# Reading a Nanobody Interface, One Change at a Time

## The target and its site

Our target is a transcriptional regulator of the Spx/MgsR family from Pseudomonadota, and the sequence shown may be only one domain of it. The binder is a nanobody, numbered straight along its chain.

Target sequence: MLRVFGIRRCDTMSRAMAWLNEHQLEFHLHDYKKDGVPADRLAGWIERAGWRAIVNTKGTTFRKLPPEVTADLDDARAQPLLTEHPSAIRRPIIEHGGHLLIGFDPAHWSEILKRKSNE

Starting binder: QVQLVESGGGLVQPGGSLRLSCAASGFTFRSYVMGWFRQDPGKEREFVAALDSLGGSTAYADSVKGRFTISRDNAKNTLYLQMNNPKPEDTAVYYCARSRVLAITGNPRAYDYWGQGTQVTVSS

Predicted structure:
């Protein structure tokens, strides 16, 4: 069963969950607004992928933040920022078989989620 | 049995060009984000370029942007780095790498397999 991380009330998340259902992939949604931001997983994502791959710098939540908060971001400063503002985390994030999938990408999802991850 | 084998390195003059290749085997190449890194002796590996699994998105280090082009041929299981207008500071061993983070990233910790490297020397 897949773990899908994001915010339920988002158009991108709705499309992603519809895609998973169409492809008969069972999943559990971790909704940051309901369940909180998982601090240990977030730290691992940032450490592994770097903050630029995790922070949605083009989204409205990030762009509305004061410049003194967003200037000179790094991996360490991204952790508390995203904990306080989960809408700035790129969504969805999927952990599957040692892979970390960031954003809704049906082509990647078809290649990775429909097979075992022992590659 | 994952293998990444770089080739095409050598001596190049400033203002010339060189194309590096990375032959991939032992995995489903088209499914993975791939990257090029480089390393001088005694220094840490430096990000050069990354390309998503289907070739639609790229990222480049600022030092090579506009001069180097990353590409892939999924039918041939081959990753490429076209090095146009190289400079002496581009002299390094160049490494091909595979990522299990399926988004563009320059973080070497996202990459789980690395080639043996190919030497590029840009004459001064």
């Amino acid at each position: 069963m897949l773990r899908v991380f994001g915010i339920r009330r988002c158009d991108t998340m709705s499309r992603a969950m519809a895609w998973l259902n169409e492809h008969q992939l069972e999943f559990h949604l971790h909704d940051y607004k309901k369940d909180g931001v998982p601090a240990d997983r977030l730290a691992g994502w940032i450490e592994r992928a770097g903050w630029r791959a995790i922070v949605n710098t083009k989204g409205t939540t990030f762009r509305k933040l004061p410049p003194e908060v967003t200037a000179d971001l790094d991996d360490a400063r991204a952790q508390p920022l995203l904990t306080e503002h989960p809408s700035a985390i790129r969504r969805p994030i999927i952990e599957h078989g040692g892979h970390l999938l960031i954003g809704f990408d049906p082509a990647h999802w078809s290649e990775i989620l429909k097979r075992k991850s022992n590659e | 049995q994952v293998q990444l084998v770089e080739s095409g390195g050598g001596l190049v003059q400033p203002g010339g060009s060189l194309r590096l290749s990375c032959a991939a085997s032992g995995f489903t190449f088209r499914s993975y984000v791939m990257g090029w890194f480089r390393q001088d002796p005694g220094k840490e590996r430096e990000f050069v370029a990354a390309l998503d699994s289907l070739g639609g998105s790229t990222a480049y280090a600022d030092s090579v942007k506009g001069r180097f082009t990353i590409s892939r041929d999924n039918a041939k299981n081959t990753l490429y780095l076209q090095m146009n207008n190289p400079k002496p500071e581009d002299t390094a061993v160049y490494y091909c790498a595979r990522s299990r983070v399926l988004a563009i990233t320059g973080n070497p910790r996202a990459y789980d397999y690395w080639g043996q490297g190919t030497q590029v020397t840009v004459s001064s």

Where does the starting binder sit? Its long third loop runs along the target strand H99 to I102, trading backbone hydrogen bonds with L100, and reaches E47, R48 and A49. Its first and second loops lean on a helix carrying A107, H108 and E111, with R115 and E119 close by. So the site mixes a greasy strand, exposed backbone and a good deal of charge.

Every structure here is modelled, and every verdict on binding rests on a score computed from a predicted interface, not on a measurement.

## Arginines, loop tips and the strand

What binding should we expect from R30L/R100K/R109K, one change in the first loop and two in the third, relative to the starting design, our first running best? Likely impaired, by a plain margin. Binder R30 pairs its charge with target E111; L30 still rests there, but the salt bridge is gone, as is neighbouring S31's hydrogen bond to E111. K100 loses the side-chain hydrogen bonds to the backbone of G97 and E119, while K109 keeps its salt bridge to E47 with less packing. One likely reason is that leucine has no charge to offer E111. The starting design stays.

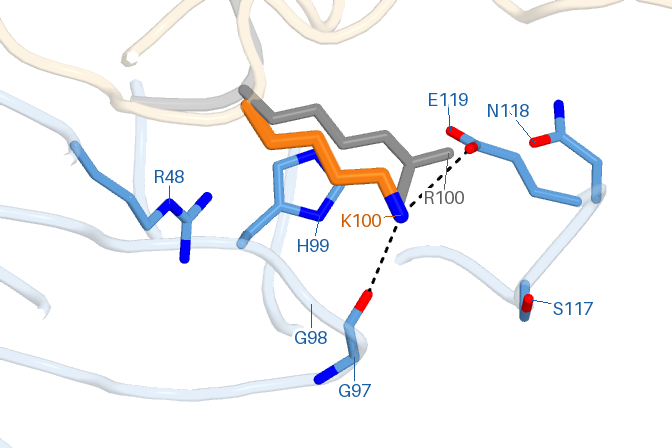
Close-up of R100K, with the old side chain gray, the new one orange and the target's residues blue, among them R48, H99 and E119. In every panel, a dashed line is a polar contact in that particular model; only those that persist from model to model count as bonds in the text.

Now take Y32W/S53Y, in the first and second loops: a gain or a loss for binding? Seemingly a loss, and a large one by prediction. Binder Y32 hydrogen-bonds to H99 and E119 and stacks against H99, while S53 touches and hydrogen-bonds to H108. The model finds no trustworthy placement for the variant, so its new contacts can't be read. Both newcomers are bulkier, and crowding is a fair guess. Neither change is kept.

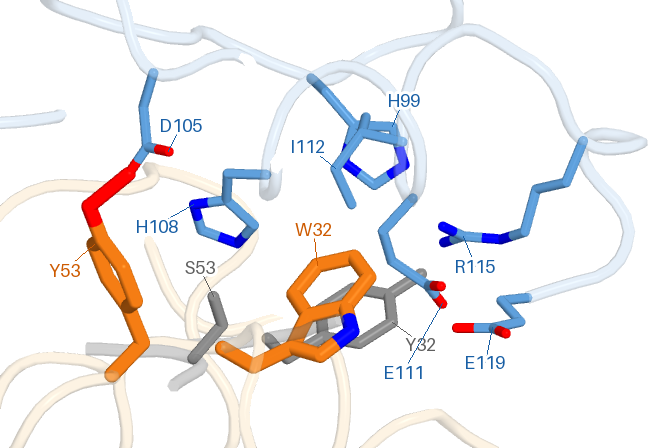
Close-up of Y32W and S53Y near target residues H99, H108, R115 and E119.

We need a binder at least as good as the running best. Does R100Y/N107M/R109K, all in the third loop, clear that bar? No, it is predicted to fall far short. In the running best, R100 and N107 both hydrogen-bond to target backbone, N107 at E47 and R48, and R109 pairs with E47. Again the modelled pose is too uncertain to say what replaces them. Methionine cannot hydrogen-bond as asparagine does, which may contribute. The starting design carries on.

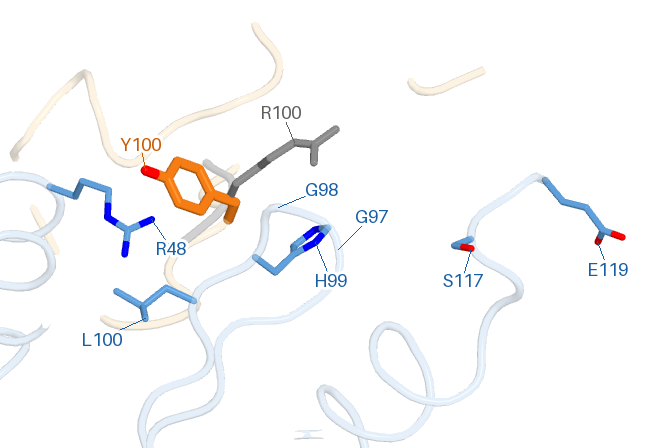
Close-up of R100Y near target residues R48, G98, H99 and E119.

Is S31F/S53D, one change in each of the first two loops, predicted to be the better binder? No, predicted much worse. S31 hydrogen-bonds to E111, and S53 to H108. Phenylalanine has no polar group to offer E111, a plausible part of the trouble, though the variant's placement is unreliable and the two changes cannot be separated. Both are dropped.

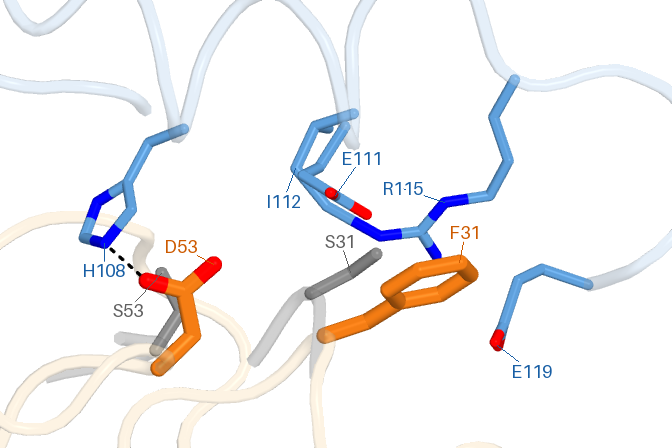
Close-up of S31F and S53D near target residues H108, E111 and R115.

Here is a claim: S31D/R98Y/A110S, reaching from the first loop to both ends of the third, binds better than the running best. Agree? Disagree; it is predicted to bind far worse. S31 sits beside E111, R98 only grazes E119, and A110 pairs backbone to backbone with R48. An aspartate facing E111 probably meets like charge. With no dependable pose, the shares of the other two changes stay unknown, and the running best is unchanged.

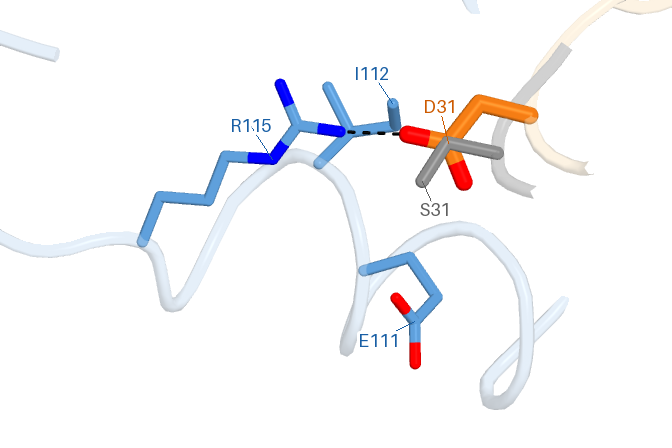
Close-up of S31D near target residues E111, I112 and R115.

## Positions 100 and 101, and the second loop

Is R100W/V101E, two neighbours in the third loop, worse at binding the target than the running best? Yes, much worse by prediction. Binder V101 nestles against R48, A49 and L100, and R100 lies over G98 and H99. Glutamate puts a charge where a greasy side chain was touching A49 and L100, a likely handicap, even with R48 nearby. The model offers no firm pose to test that idea. We still hold the starting design.

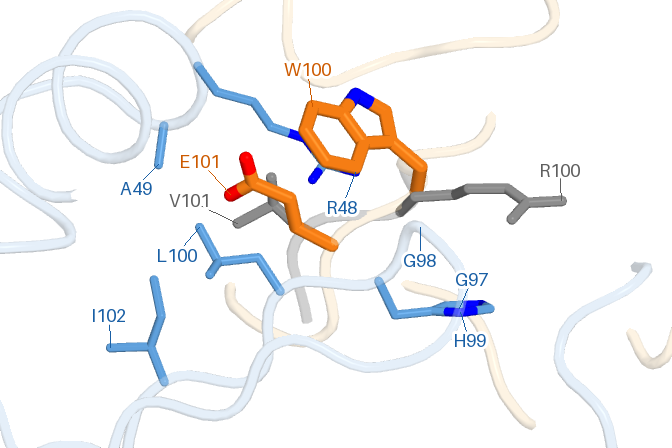
Close-up of R100W and V101E, the variant laid onto the earlier design's pose, near target residues R48, A49, H99 and L100.

What should we expect of D52Y/R100N, one change in the second loop and one in the third? Likely improved relative to the running best, and by a large step. D52 had merely brushed H108; Y52 packs on D105 and H108 and hydrogen-bonds to D105. N100 gives up the contacts with G97 and E119 but gains hydrogen bonds to R48 and to the backbone of G98, still resting on H99 and pairing with L100. Tyrosine's larger, partly polar side chain may explain some of the gain, but the two changes came together. Both carry forward.

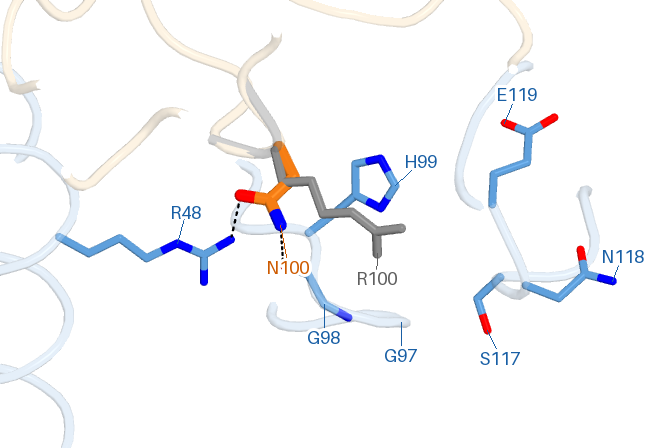
Close-up of R100N near target residues R48, G98, H99 and E119.

With those in place, is T28E/Y52N, in the first and second loops, a gain or a loss? Seemingly a loss, and predicted to be large. T28 hydrogen-bonds to R115 and E119, and Y52 has the contacts we just met. Glutamate could be repelled by E119, though R115 might welcome it, so charge alone doesn't settle the matter. No reliable pose decides it either. T28 and Y52 stay.

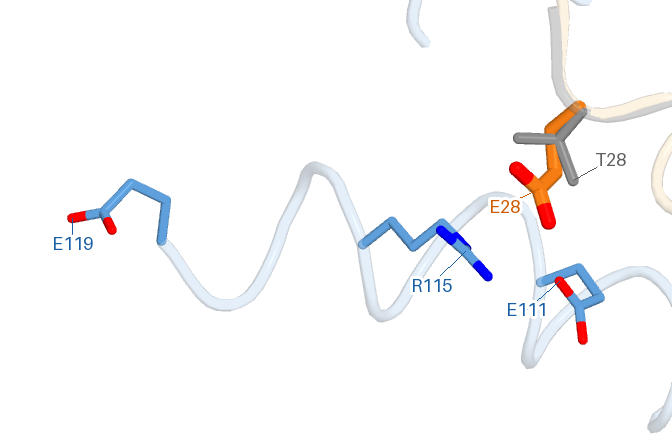
Close-up of T28E near target residues E111, R115 and E119.

Does Y52D/S53G/A103V, which returns position 52 to its original aspartate and alters two more sites, at least match the running best? Yes, and it is predicted to surpass it plainly. D52 now hydrogen-bonds to H108, despite lying near the like charge of D105. G53 makes no steady contact, V103 still packs on I102, and the unchanged Y32 gains a hydrogen bond to R115. Valine's extra greasy surface against I102 may help, but nothing isolates it. All three changes are kept.

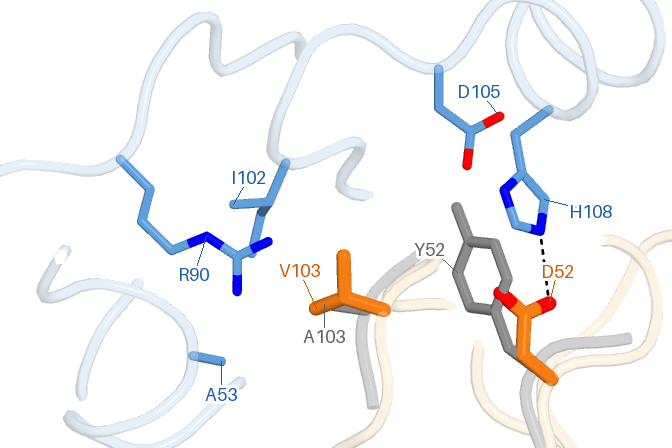
Close-up of Y52D and A103V near target residues I102, D105 and H108.

## The first loop and both ends of the third

Is F27H/Y32H/V101W, two changes around the first loop and one in the third, predicted to be the better binder? No, predicted much worse. F27 packs on E119, Y32 hydrogen-bonds to H99, R115 and E119, and V101 fills its place by R48, A49 and L100. Tryptophan is far larger than valine and may not fit there. The variant's pose is too doubtful to confirm it, and none of the changes is kept.

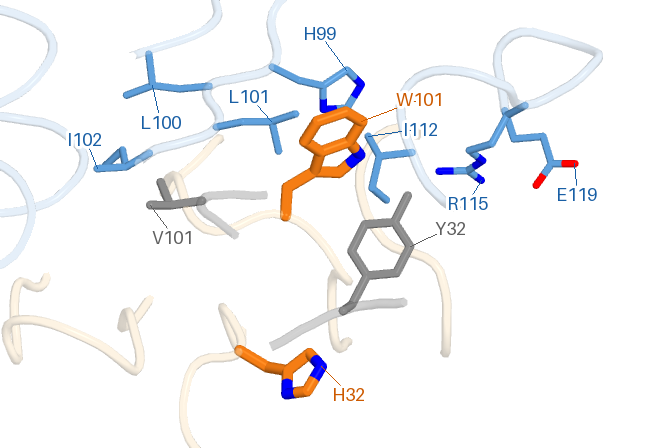
Close-up of V101W and Y32H near target residues H99, L100, R115 and E119.

Someone proposes that R98K/R109Y/A110Y, all toward the ends of the third loop, binds better than the running best. Agree or disagree? Disagree; the prediction is far worse. R98 has little contact to lose, but R109 packs on E47 and R48, and A110 pairs with R48 through backbone. Tyrosine lacks the positive charge that suits E47, one probable cost. The model cannot place the new side chains with confidence, so the running best stands.

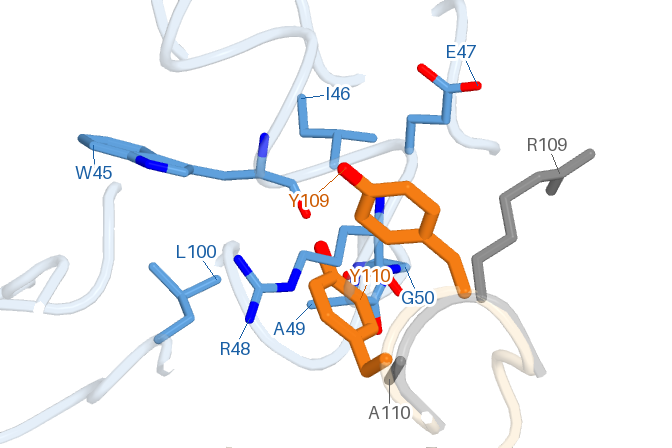
Close-up of R109Y and A110Y, the variant laid onto the earlier design's pose, near target residues E47, R48 and A49.

Is R30K/R98K/V101A, two charge-preserving changes plus a trimmed valine, worse at binding than the running best? Yes, predicted far worse. R30 holds a salt bridge with E111, and V101 packs on R48, A49 and L100. Alanine offers less surface for that packing, a reasonable suspect. Without a secure pose, the lysines can't be cleared, and all three changes are set aside.

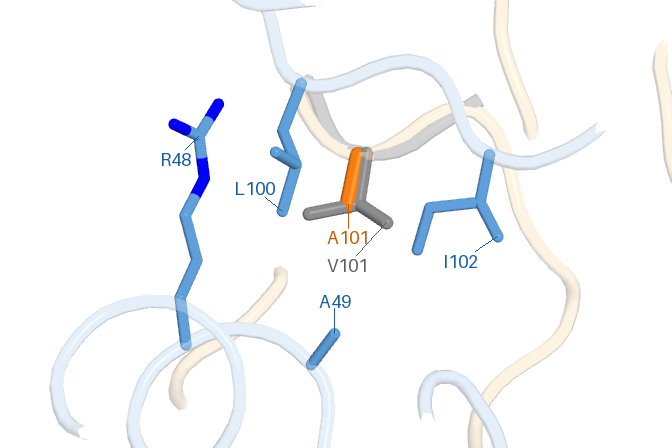
Close-up of V101A near target residues R48, A49, L100 and I102.

## The third loop from 100 to 107

What outcome do we expect from N100V/V103P/N107K, all in the third loop? Likely improved, by a plain margin. V100 loses the hydrogen bonds to R48 and G98 but packs on G98 and H99 and keeps its backbone pairing with L100. P103 still rests on I102. K107 trades hydrogen bonds to the backbone of E47 and R48 for packing on R48, A49 and G50 and a salt bridge to D75. That match of opposite charges is a likely contributor, though the three changes arrive together. Elsewhere, L102 gains backbone pairing with I102, while A110 loses its pairing with R48. All three carry forward.

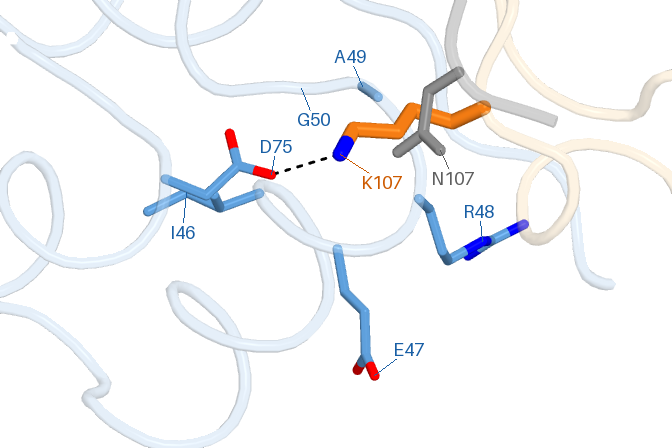
Close-up of N107K near target residues R48, A49, G50 and D75.

## Around E111, H108 and D75

Is R30K/D52T/P103E, with one change in each loop, a gain or a loss? Seemingly a loss, a large one by prediction. Here the binder shifts on the target. K30 and T52 have no steady contact, so the links to E111 and H108 vanish. E103 leaves I102 and forms a salt bridge with R90, as its charge would suggest, yet the new bond evidently doesn't make up for the rest. The previous design remains.

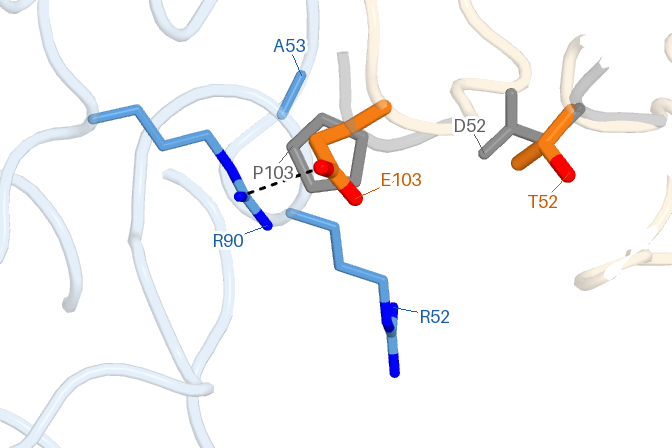
Close-up of P103E and D52T, the old binder laid onto the new pose, near target residues R52, A53 and R90.

Does R30S/Y32F, both in the first loop, clear the bar set by the running best? No, it is predicted to fall plainly short. S30 still hydrogen-bonds to E111 but cannot form a salt bridge. F32 keeps its packing on H99 and loses contact with R115. The missing positive charge at position 30 is a likely part of the cost. R30 and Y32 stay.

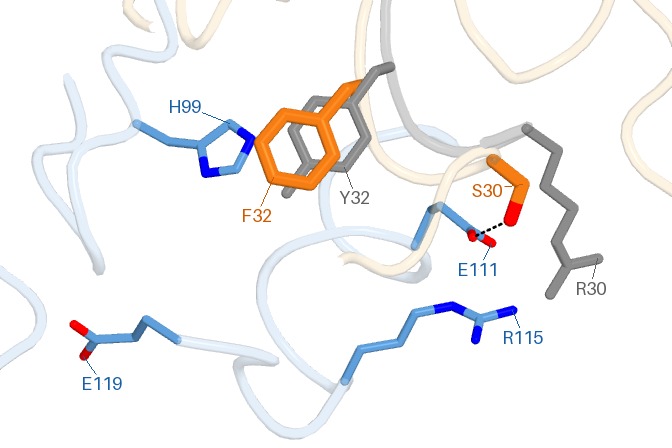
Close-up of Y32F and R30S near target residues H99, E111 and R115.

Is V100Y/P103G/K107L, again in the third loop, predicted to be the better binder? No, predicted much worse. V100 packs on G98 and H99, P103 on I102, and K107 reaches D75. Leucine cannot answer D75's charge, which probably hurts, but the modelled placement is unreliable and three changes share the blame. All are dropped.

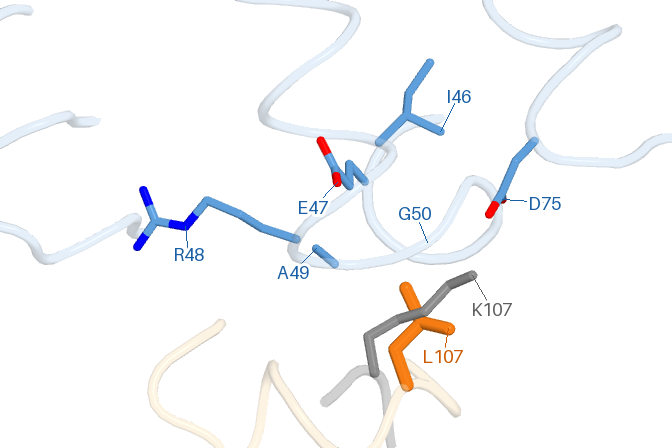
Close-up of K107L near target residues R48, A49, G50 and D75.

Claim: F27L/T28G/L54N, around the first two loops, beats the running best. Agree? Disagree; it is predicted to bind far worse. L27 grazes E119 much as F27 did. G28 loses the hydrogen bonds to E119, and N54 drops the packing on H108 and E111. R30 and S31 also lose their bonds to E111. Swapping greasy leucine for polar asparagine likely weakens the packing, though the changes aren't separated. None is kept.

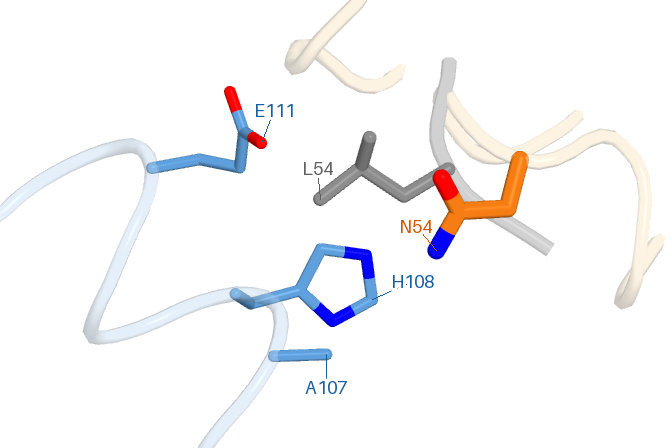
Close-up of L54N near target residues A107, H108 and E111.

So the overall best is the design that carries S53G/R100V/A103P/N107K relative to the start, with D52 back in place. It is predicted to bind far better than the starting design.

Final binder: QVQLVESGGGLVQPGGSLRLSCAASGFTFRSYVMGWFRQDPGKEREFVAALDGLGGSTAYADSVKGRFTISRDNAKNTLYLQMNNPKPEDTAVYYCARSVVLPITGKPRAYDYWGQGTQVTVSS

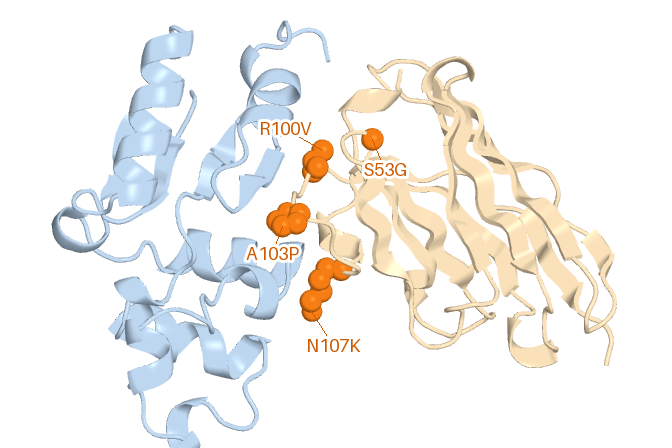
The whole final complex, target pale blue and binder pale orange, with the side chains that differ from the start as orange spheres.

## What this target wants from a binder

What do the predictions favor? Along the strand, a third loop that keeps its backbone pairing with L100, with a modest side chain at position 100: asparagine and valine appear in the improvements, while tyrosine and tryptophan appear only in candidates that fall far short. Keep valine at 101, where glutamate, tryptophan and alanine all accompany large losses. At 103, valine and proline, both compact and greasy, suit I102 better than glutamate or glycine seem to.

Charge matters at the edges. Favor arginine at 30 facing E111, since leucine, serine and lysine all sit in weaker candidates. Favor lysine at 107 near D75, and arginine at 109 near E47. In the first loop, keep T28, S31 and Y32; in the second, keep L54 against the helix. Position 52 is subtler: tyrosine and aspartate each feature in a gain, asparagine and threonine in losses. At 53, glycine is tolerated, whereas tyrosine and aspartate come with losses.

Avoid, then, extra bulk beside H99 and L100, negative charge facing E111, and lost positive charge near E47 or D75. Hold these lessons loosely, because every candidate combined changes, and many of the poorer ones had no pose clear enough to show why.